Student: The target is the cell division protein FtsQ/DivIB C-terminal domain-containing protein from unclassified Gammaproteobacteria.

Target sequence: MKIKNTAILLILFLGFSAFSKNDENTMKNCHFLLNKESCLSQNGDFFKNKGAVKSDLVNLFGNEEDSLILIDNFYEIQKGILPHSLIIKSISKSRSGNINVLLKENQQIRLQQHKLKEQLLHLNLLLTSKKSKKLMNNFQSIDLRYKDKIAIKHF

Starting minibinder: MSDLEDLKEFNIGFNFDSPKYKKARELLKQGKSIEEIIKIVGLDDDNISDFSYAPSEEDEFDE

Co-folded model of the target and the binder:
Amino acid sequence: MKIKNTAILLILFLGFSAFSKNDENTMKNCHFLLNKESCLSQNGDFFKNKGAVKSDLVNLFGNEEDSLILIDNFYEIQKGILPHSLIIKSISKSRSGNINVLLKENQQIRLQQHKLKEQLLHLNLLLTSKKSKKLMNNFQSIDLRYKDKIAIKHF
Amino acid sequence: MSDLEDLKEFNIGFNFDSPKYKKARELLKQGKSIEEIIKIVGLDDDNISDFSYAPSEEDEFDE
Repeated sequence: MKIKNTAILLILFLGFSAFSKNDENTMKNCHFLLNKESCLSQNGDFFKNKGAVKSDLVNLFGNEEDSLILIDNFYEIQKGILPHSLIIKSISKSRSGNINVLLKENQQIRLQQHKLKEQLLHLNLLLTSKKSKKLMNNFQSIDLRYKDKIAIKHF
Repeated sequence: MSDLEDLKEFNIGFNFDSPKYKKARELLKQGKSIEEIIKIVGLDDDNISDFSYAPSEEDEFDE
């Protein structure tokens, strides 16, 4: 472990290039599993999944061409819901921009890419409101894609 | 008392006329983060309409 830290420091002084992608640092940078096939770094670098993948990685589902968008969606959504103790297990995005977020407690949040920031604002209004807070403690799914409302289902 | 938490499905509306919500929307368009917006406007119960059980509308998002 200490040797790995020393190697990382040396790489910084030599700069980064394409040939460094083939070393041990590739496995350290696996932060997401795309379509259960590819390992992704935080920066969207693809790595082949060699079967030694952590079981607690966040799963992303969608087109490979959208991998950077999927990563951005994950960080934007997780940042918005982490203060409410909601942790993402996976994100699925369709070509039409429908986003389904699966949380570790098996709740779902349904979003649309087109108005994602506005929907996250509405979600935060809901999660911080005293009127609604108790109603959110047992939600099964929250659908934020409607214009004028949020649809909620309970277990 | 019987309330919305006994319902399997329900809808929650937004108060789009609320001064706080209108300001929050403006700040969002300016690129402020949601954390900054909450600090600036102090979002609270005035931004949420009364709860109701209602059928889902089929008026989808603008694509």

Tutor: All structures and binding effects here are computational predictions, not experimental measurements.

Student: The first step is A54Y/E63D. Binder Ala54 has no steady contact, and Glu63 grazes target His114. Is the variant a stronger or weaker binder than the starting template?

Tutor: Much weaker, as predicted. Tyr54 finds no partner, and Asp63 only brushes target Ser96 and Asn98. Binder Leu7 and Lys8 lose their backbone hydrogen bonds to target His154, which may explain the drop.

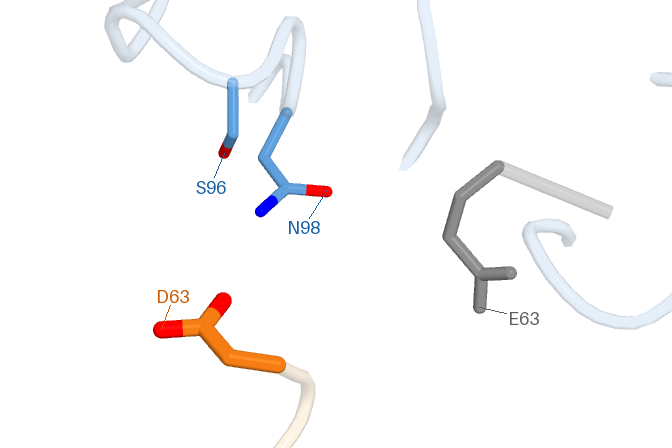
E63D near target Ser96 and Asn98, with the old binder overlaid on the new pose, the old side chain gray, the new one orange and target residues blue. Each close-up shows one of several predicted models, with close polar atoms joined by dashes; the description keeps to bonds found in a majority of the models.

Student: In I12A/E35Q/D45K, Ile12 on the binder's strand packs against target Leu126 and Ile152, and its backbone pairs with Ile150. Glu35 skims target Lys79, and Asp45 hydrogen-bonds to Ser129 and the Lys130 and Lys131 backbone. Would this compromise the hold?

Tutor: Yes, severely, and no reliable pose is predicted. Alanine may leave a hydrophobic gap, and Lys45 would bring positive charge to two target lysines.

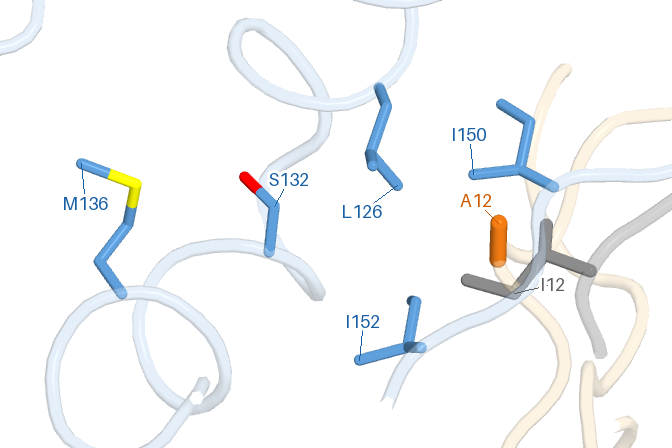
I12A with target Leu126, Ile150 and Ile152.

Student: Take F10L/F14Y/A24K. Binder Phe10 rests on target Leu135, Ile152 and His154, Phe14 on His122, Leu125 and Ile150, and Ala24 is just within reach of Leu121. True or false: this favors binding.

Tutor: False; predicted binding falls sharply, with no convincing placement of the binder. Leucine may underfill the Phe10 site, while the other two substitutions put polar groups near target leucines.

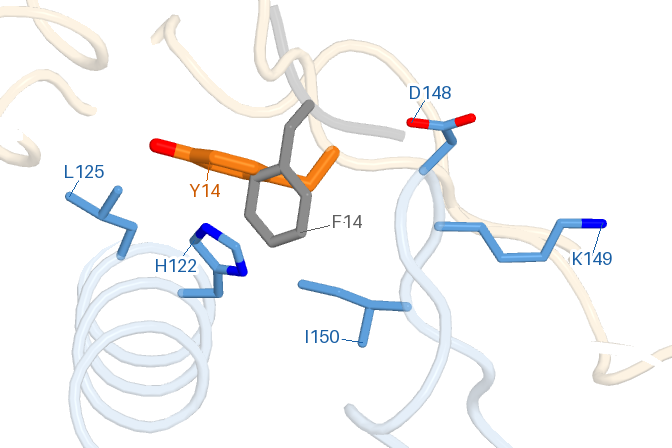
F14Y with target His122, Leu125 and Ile150.

Student: Binder Ile38 grazes target Asn124, Asp45 bonds to the Ser129 to Lys131 stretch, and Phe61 lies against Arg145 and Tyr146. If I introduce I38T/D45Y/F61M, does binding go down?

Tutor: Yes, it is predicted to drop. Thr38 gains a hydrogen bond to Asn124, but Tyr45 merely leans on Lys130, Met61 has no lasting contact, and binder Asp62 loses its salt bridge to target Lys115. The losses probably outweigh the one gain.

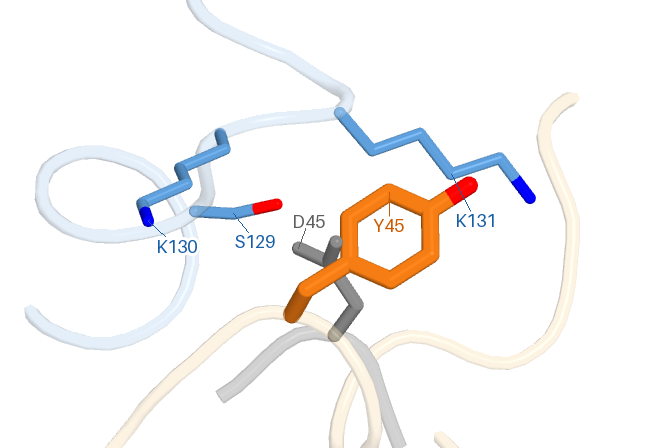
D45Y with target Ser129, Lys130 and Lys131.

Student: F10L/L28E/F61H replaces both the phenylalanine on target Leu135 and Ile152 and the one on Arg145 and Tyr146, plus a helix leucine against Lys117 and Glu118. Stronger or weaker?

Tutor: Far weaker in the model, with no trustworthy pose. Glu28 could repel Glu118. F10L now appears in two such variants, making it a suspect, though it is never tested alone.

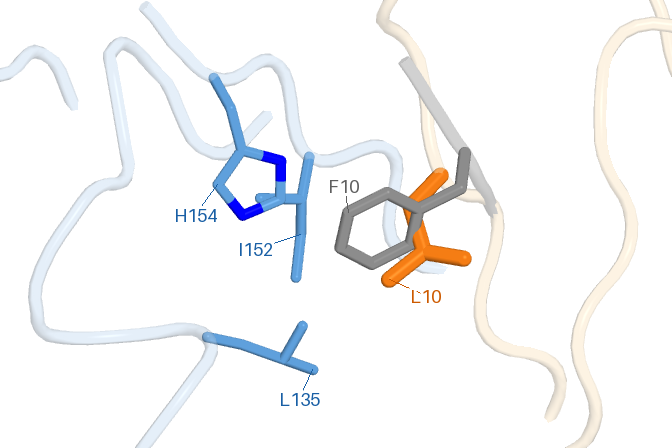
F10L with target Leu135, Ile152 and His154.

Student: Binder Asn11 touches target Lys149, Tyr21 hydrogen-bonds to His122, and Asp62 has its salt bridge with Lys115. Would N11M/Y21T/D62S loosen the hold?

Tutor: Unlikely; the predicted hold stays about the same, so the template stands. Thr21 gives up the hydrogen bond, but Met11 spreads over target Tyr146, Lys149 and Ala151, and Ser62 bonds to the Arg145 backbone. Gains and losses seem to cancel.

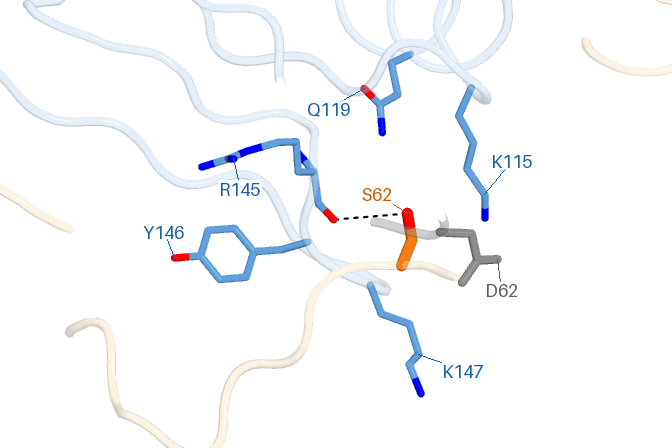
D62S with target Lys115 and Arg145, the old binder overlaid on the new pose.

Student: P55Q/E57Q/D62A alters the binder's tail, where Pro55 brushes target Lys149, Glu57 is free and Asp62 pairs with Lys115. True or false: binding benefits.

Tutor: False; a large loss is predicted. None of the new residues holds a contact, and binder Phe10 slips off target Ile152. Removing two acids near a basic surface, along with a rigid proline, may unsettle the tail.

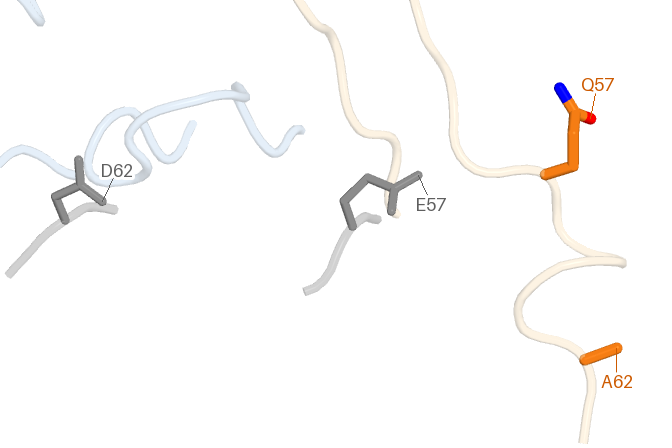
D62A and E57Q, the old binder overlaid on the new pose, with no target residue near enough to draw.

Student: What about N11A/A54Y, where Asn11 meets target Lys149 and Ala54 has no stable partner? Does binding go down?

Tutor: No, predicted binding goes up, and this becomes the template. Ala11 keeps Lys149, Tyr54 covers target Ala151, Ile152 and Lys153, and binder Pro55 settles on Tyr146, Lys149 and Ala151. Since A54Y fared badly alongside E63D, context matters: perhaps the smaller residue at 11 lets the tail lie across the target's strand.

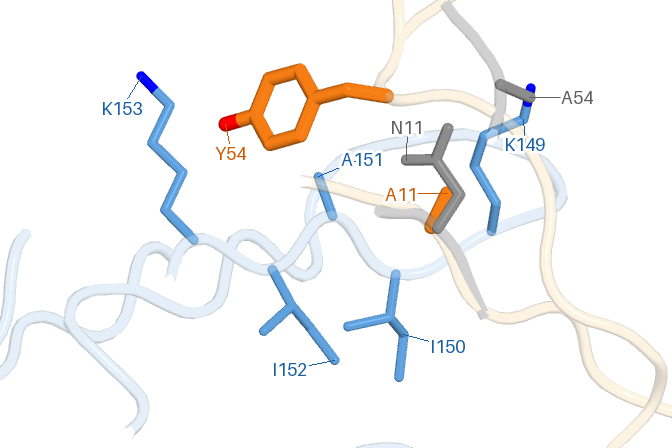
N11A and A54Y along target Lys149 to Lys153.

Student: Now F14L/I38F/I48L. Phe14 sits on target His122, Leu125 and Ile150, Ile38 on Asn124, and Ile48 makes a backbone hydrogen bond to Lys131. Stronger or weaker than the new template?

Tutor: Stronger, by prediction, and all three are carried forward. Leu14 keeps His122 and Ile150, adds Lys149 and forms a backbone hydrogen bond with Asp148. Phe38 spans target Asn124, Leu125 and Thr128, and Leu48 also meets Leu125. Longer strand pairing and fuller helix coverage may both contribute.

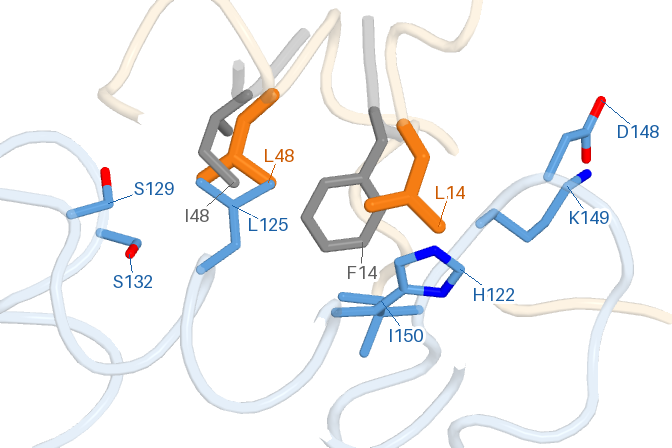
F14L and I48L with target His122, Leu125, Asp148 and Ile150.

Student: Binder Ala11 touches target Lys149, Leu14 bonds to Asp148, and Tyr54 covers Ala151 to Lys153. Would A11N/L14F/Y54D compromise the hold?

Tutor: Yes, the model has it weakening. Asn11 still reaches Lys149, but Phe14 lacks the Asp148 bond and Asp54 makes no steady contact. That undoes features of both gains, so the cost cannot be pinned on one substitution.

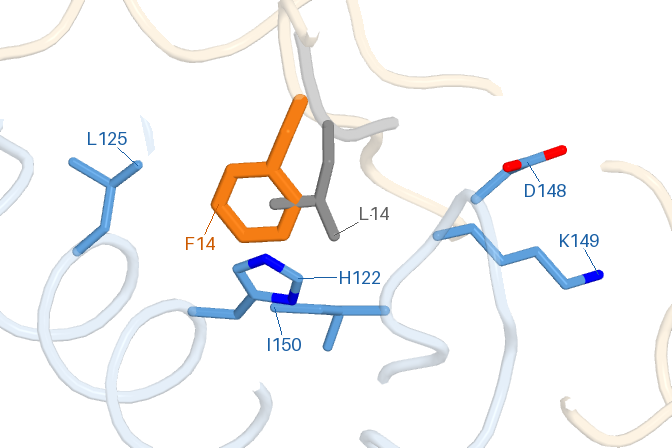
L14F with target His122, Leu125, Asp148 and Ile150.

Student: In G13K/L14Y/E63Q, Gly13 skims target Asp148 and Lys149, Leu14 nestles between His122 and the strand, and Glu63 grazes His114 and Lys115. True or false: this favors binding.

Tutor: False; it is predicted to disfavor binding. Lys13 adds little, and Gln63 meets target Tyr146. Tyr14 keeps the same neighbors but loses the Asp148 backbone bond, suggesting that a ring fits less well here than leucine.

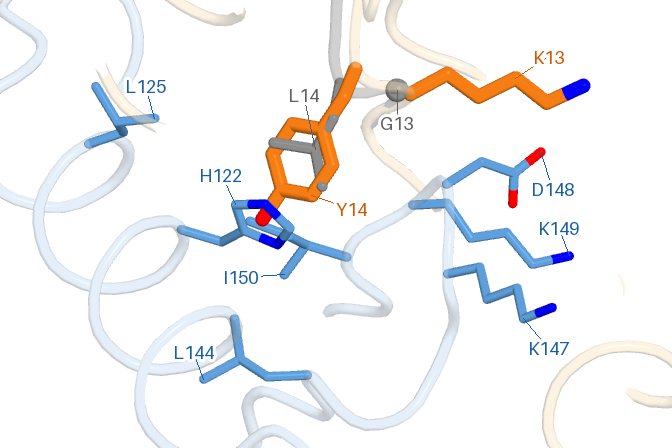
L14Y and G13K with target His122, Asp148, Lys149 and Ile150.

Student: Binder Ile12 packs against target Ile152, Phe51 against Leu135, and Phe61 against Arg145 and Tyr146. With I12E/F51L/F61V, does binding drop?

Tutor: Yes, steeply in the prediction, and no dependable pose emerges. Burying a glutamate among hydrophobic residues is probably costly, and shrinking two rings may add to the damage.

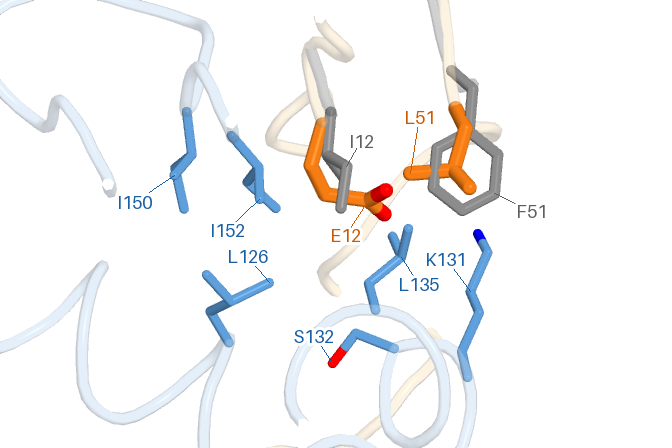
I12E and F51L with target Leu126, Leu135, Ile150 and Ile152.

Student: Consider F16K/R25M/S49L. Phe16 lies on target His122, Lys147 and Asp148, Arg25 forms a salt bridge with Glu118, and Ser49 has no regular contact. Stronger or weaker?

Tutor: Predicted to be stronger, giving a new template. Lys16 forms salt bridges with both Glu118 and Asp148 and hydrogen-bonds to the Lys147 backbone. Met25 still rests on Glu118, and Leu49 reaches target Leu125 and Leu126. Lysine appears to take over the arginine's role while linking two acids. The gain comes despite binder Asp45 losing its bonds to Ser129 and Lys130.

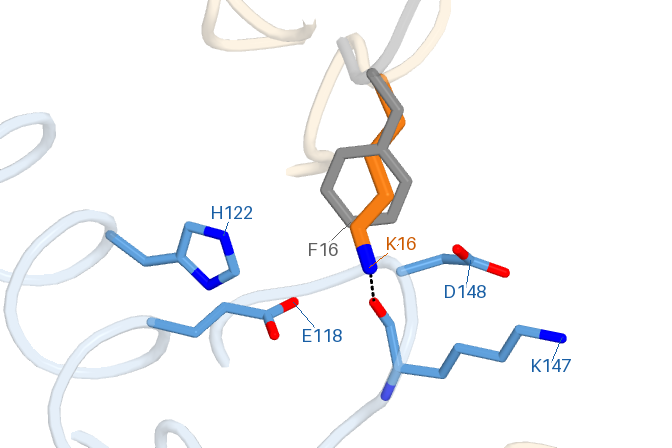
F16K with target Glu118, His122, Lys147 and Asp148.

Student: D50S/D62N/E63D comes next. Asp50 is unengaged, Asp62 pairs with target Lys115 and the Arg145 backbone but sits near Glu118, and Glu63 brushes His114 and Lys115. Would the hold suffer?

Tutor: Unlikely; the predicted hold is about unchanged, and the template stays. Ser50 remains free, Asn62 keeps the Arg145 bond, and Asp63 gains a backbone bond to His114. Neutralizing position 62 removes both an attraction and a repulsion, which may balance.

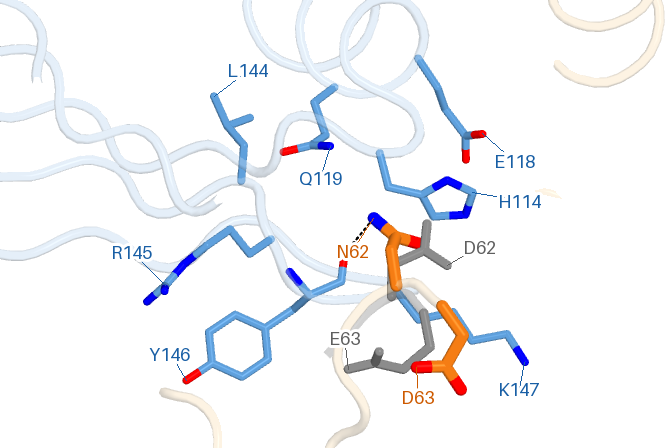
D62N and E63D with target His114, Glu118 and Arg145.

Student: Binder Ile34 packs against target Leu120, Leu121 and Asn124, and Leu49 against Leu125 and Leu126. True or false: I34N/L49A favors binding.

Tutor: False; predicted binding is essentially unaffected, and neither is kept. Asn34 retains only Leu121, and Ala49 just grazes target Lys131. Binder Ile37 and Leu43 move onto Leu121 and Asp45 regains Ser129, perhaps compensating. So Leu49 does not look essential.

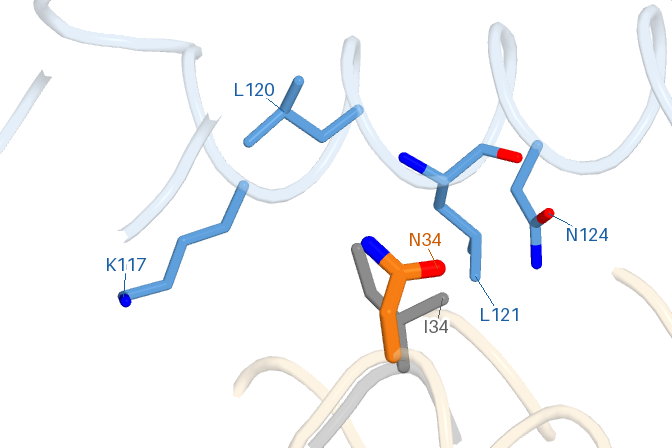
I34N with target Leu120, Leu121 and Asn124.

Student: Binder Lys8 pairs its backbone with target His154, Asp59 forms a salt bridge with Lys149, and Phe61 lies on Arg145 and Tyr146. If I introduce K8I/D59T/F61Y, does binding go down?

Tutor: Yes, a steep fall is predicted, with no credible pose. Threonine cannot keep the salt bridge, and tyrosine's hydroxyl may not fit, but without a pose the cause is uncertain.

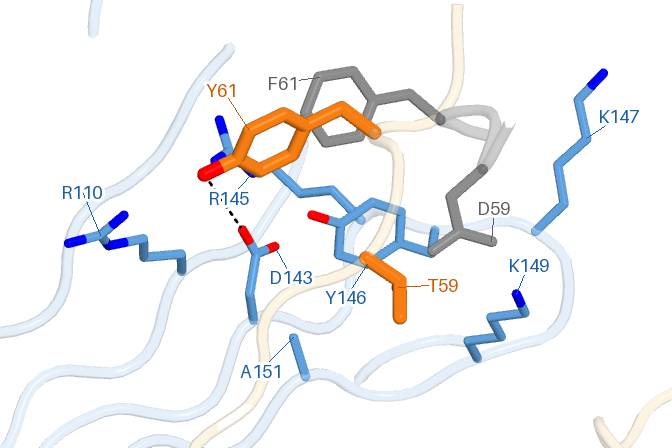
F61Y and D59T with target Arg145, Tyr146 and Lys149.

Student: In L43M/E60S, Leu43 touches target Leu125, and Glu60 shares a backbone hydrogen bond with Lys147. Stronger or weaker?

Tutor: Neither; it is predicted to be on par with the template, which stays. Met43 makes the same contact, as suits a similar hydrophobic side chain. Ser60 only skims target Tyr146 and Lys147, so that bond seems dispensable.

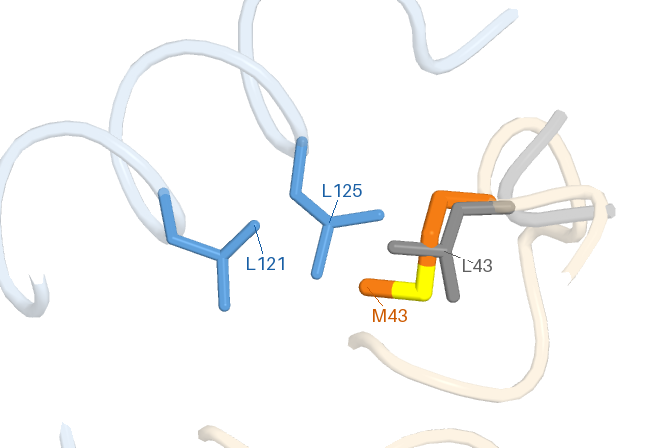
L43M with target Leu121 and Leu125.

Student: Binder Asn47 has no steady partner, Glu60 bonds to target Lys147, and Asp62 holds Lys115 and Arg145. Would N47V/E60K/D62N compromise the hold?

Tutor: Unlikely; the computed hold is much the same, so these are not adopted. Val47 meets target Leu125, and Lys60 forms a salt bridge with Asp143 but nears the positive Arg145, while Asn62 lets go. It looks like an even trade.

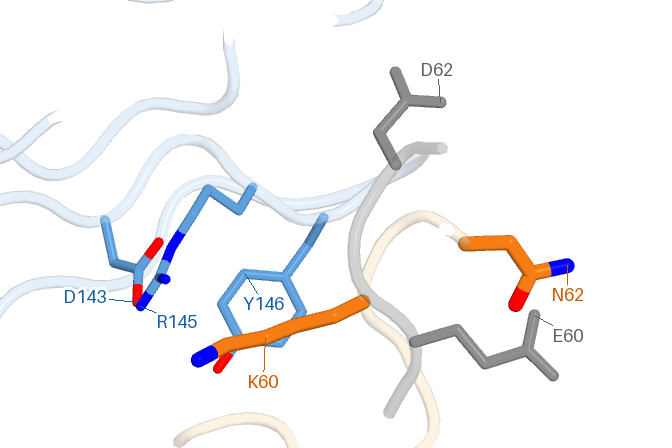
D62N and E60K with target Asp143, Arg145 and Tyr146, the old binder overlaid on the new pose.

Student: Which design is best overall?

Tutor: The template carrying N11A/F14L/F16K/R25M/I38F/I48L/S49L/A54Y. It has a confidently modelled interface and is predicted to bind far better than the start.

Final sequence: MSDLEDLKEFAIGLNKDSPKYKKAMELLKQGKSIEEIFKIVGLDDDNLLDFSYYPSEEDEFDE

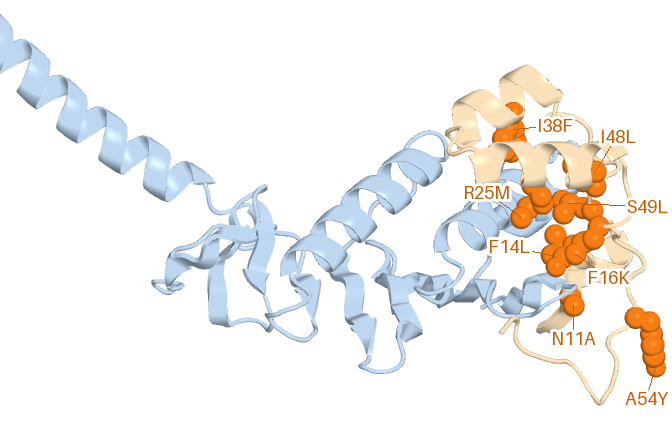
The final complex, target pale blue and binder pale orange, with side chains that differ from the start as orange spheres.

Student: So what does this target want from a binder?

Tutor: The predictions favor a strand that pairs with target Asp148 to His154 through the backbones of binder residues 8, 10, 12 and 14. Its side chains should be hydrophobic, with Phe10 on Leu135 and Ile152, Ile12 on Ile152, and leucine rather than a ring at 14. Just beyond, they favor Lys16 between target Glu118 and Asp148, and hydrophobic cover for the helix around Leu121 and Leu125, supplied by binder Phe38, Leu43 and Leu48.

In the tail, they favor keeping Phe61 on target Arg145 and Tyr146, and possibly Asp59 on Lys149. Ala11 and Tyr54 help as a pair, though Tyr54 has no steady contact in the final model. Positions 34, 49, 60 and 62 appear more tolerant.

The predictions argue against shrinking Phe10, making position 12 small or charged, replacing Phe61, or putting lysine or tyrosine at 45 beside the target's lysines. Every step combines substitutions, so each preference for a single position remains an inference.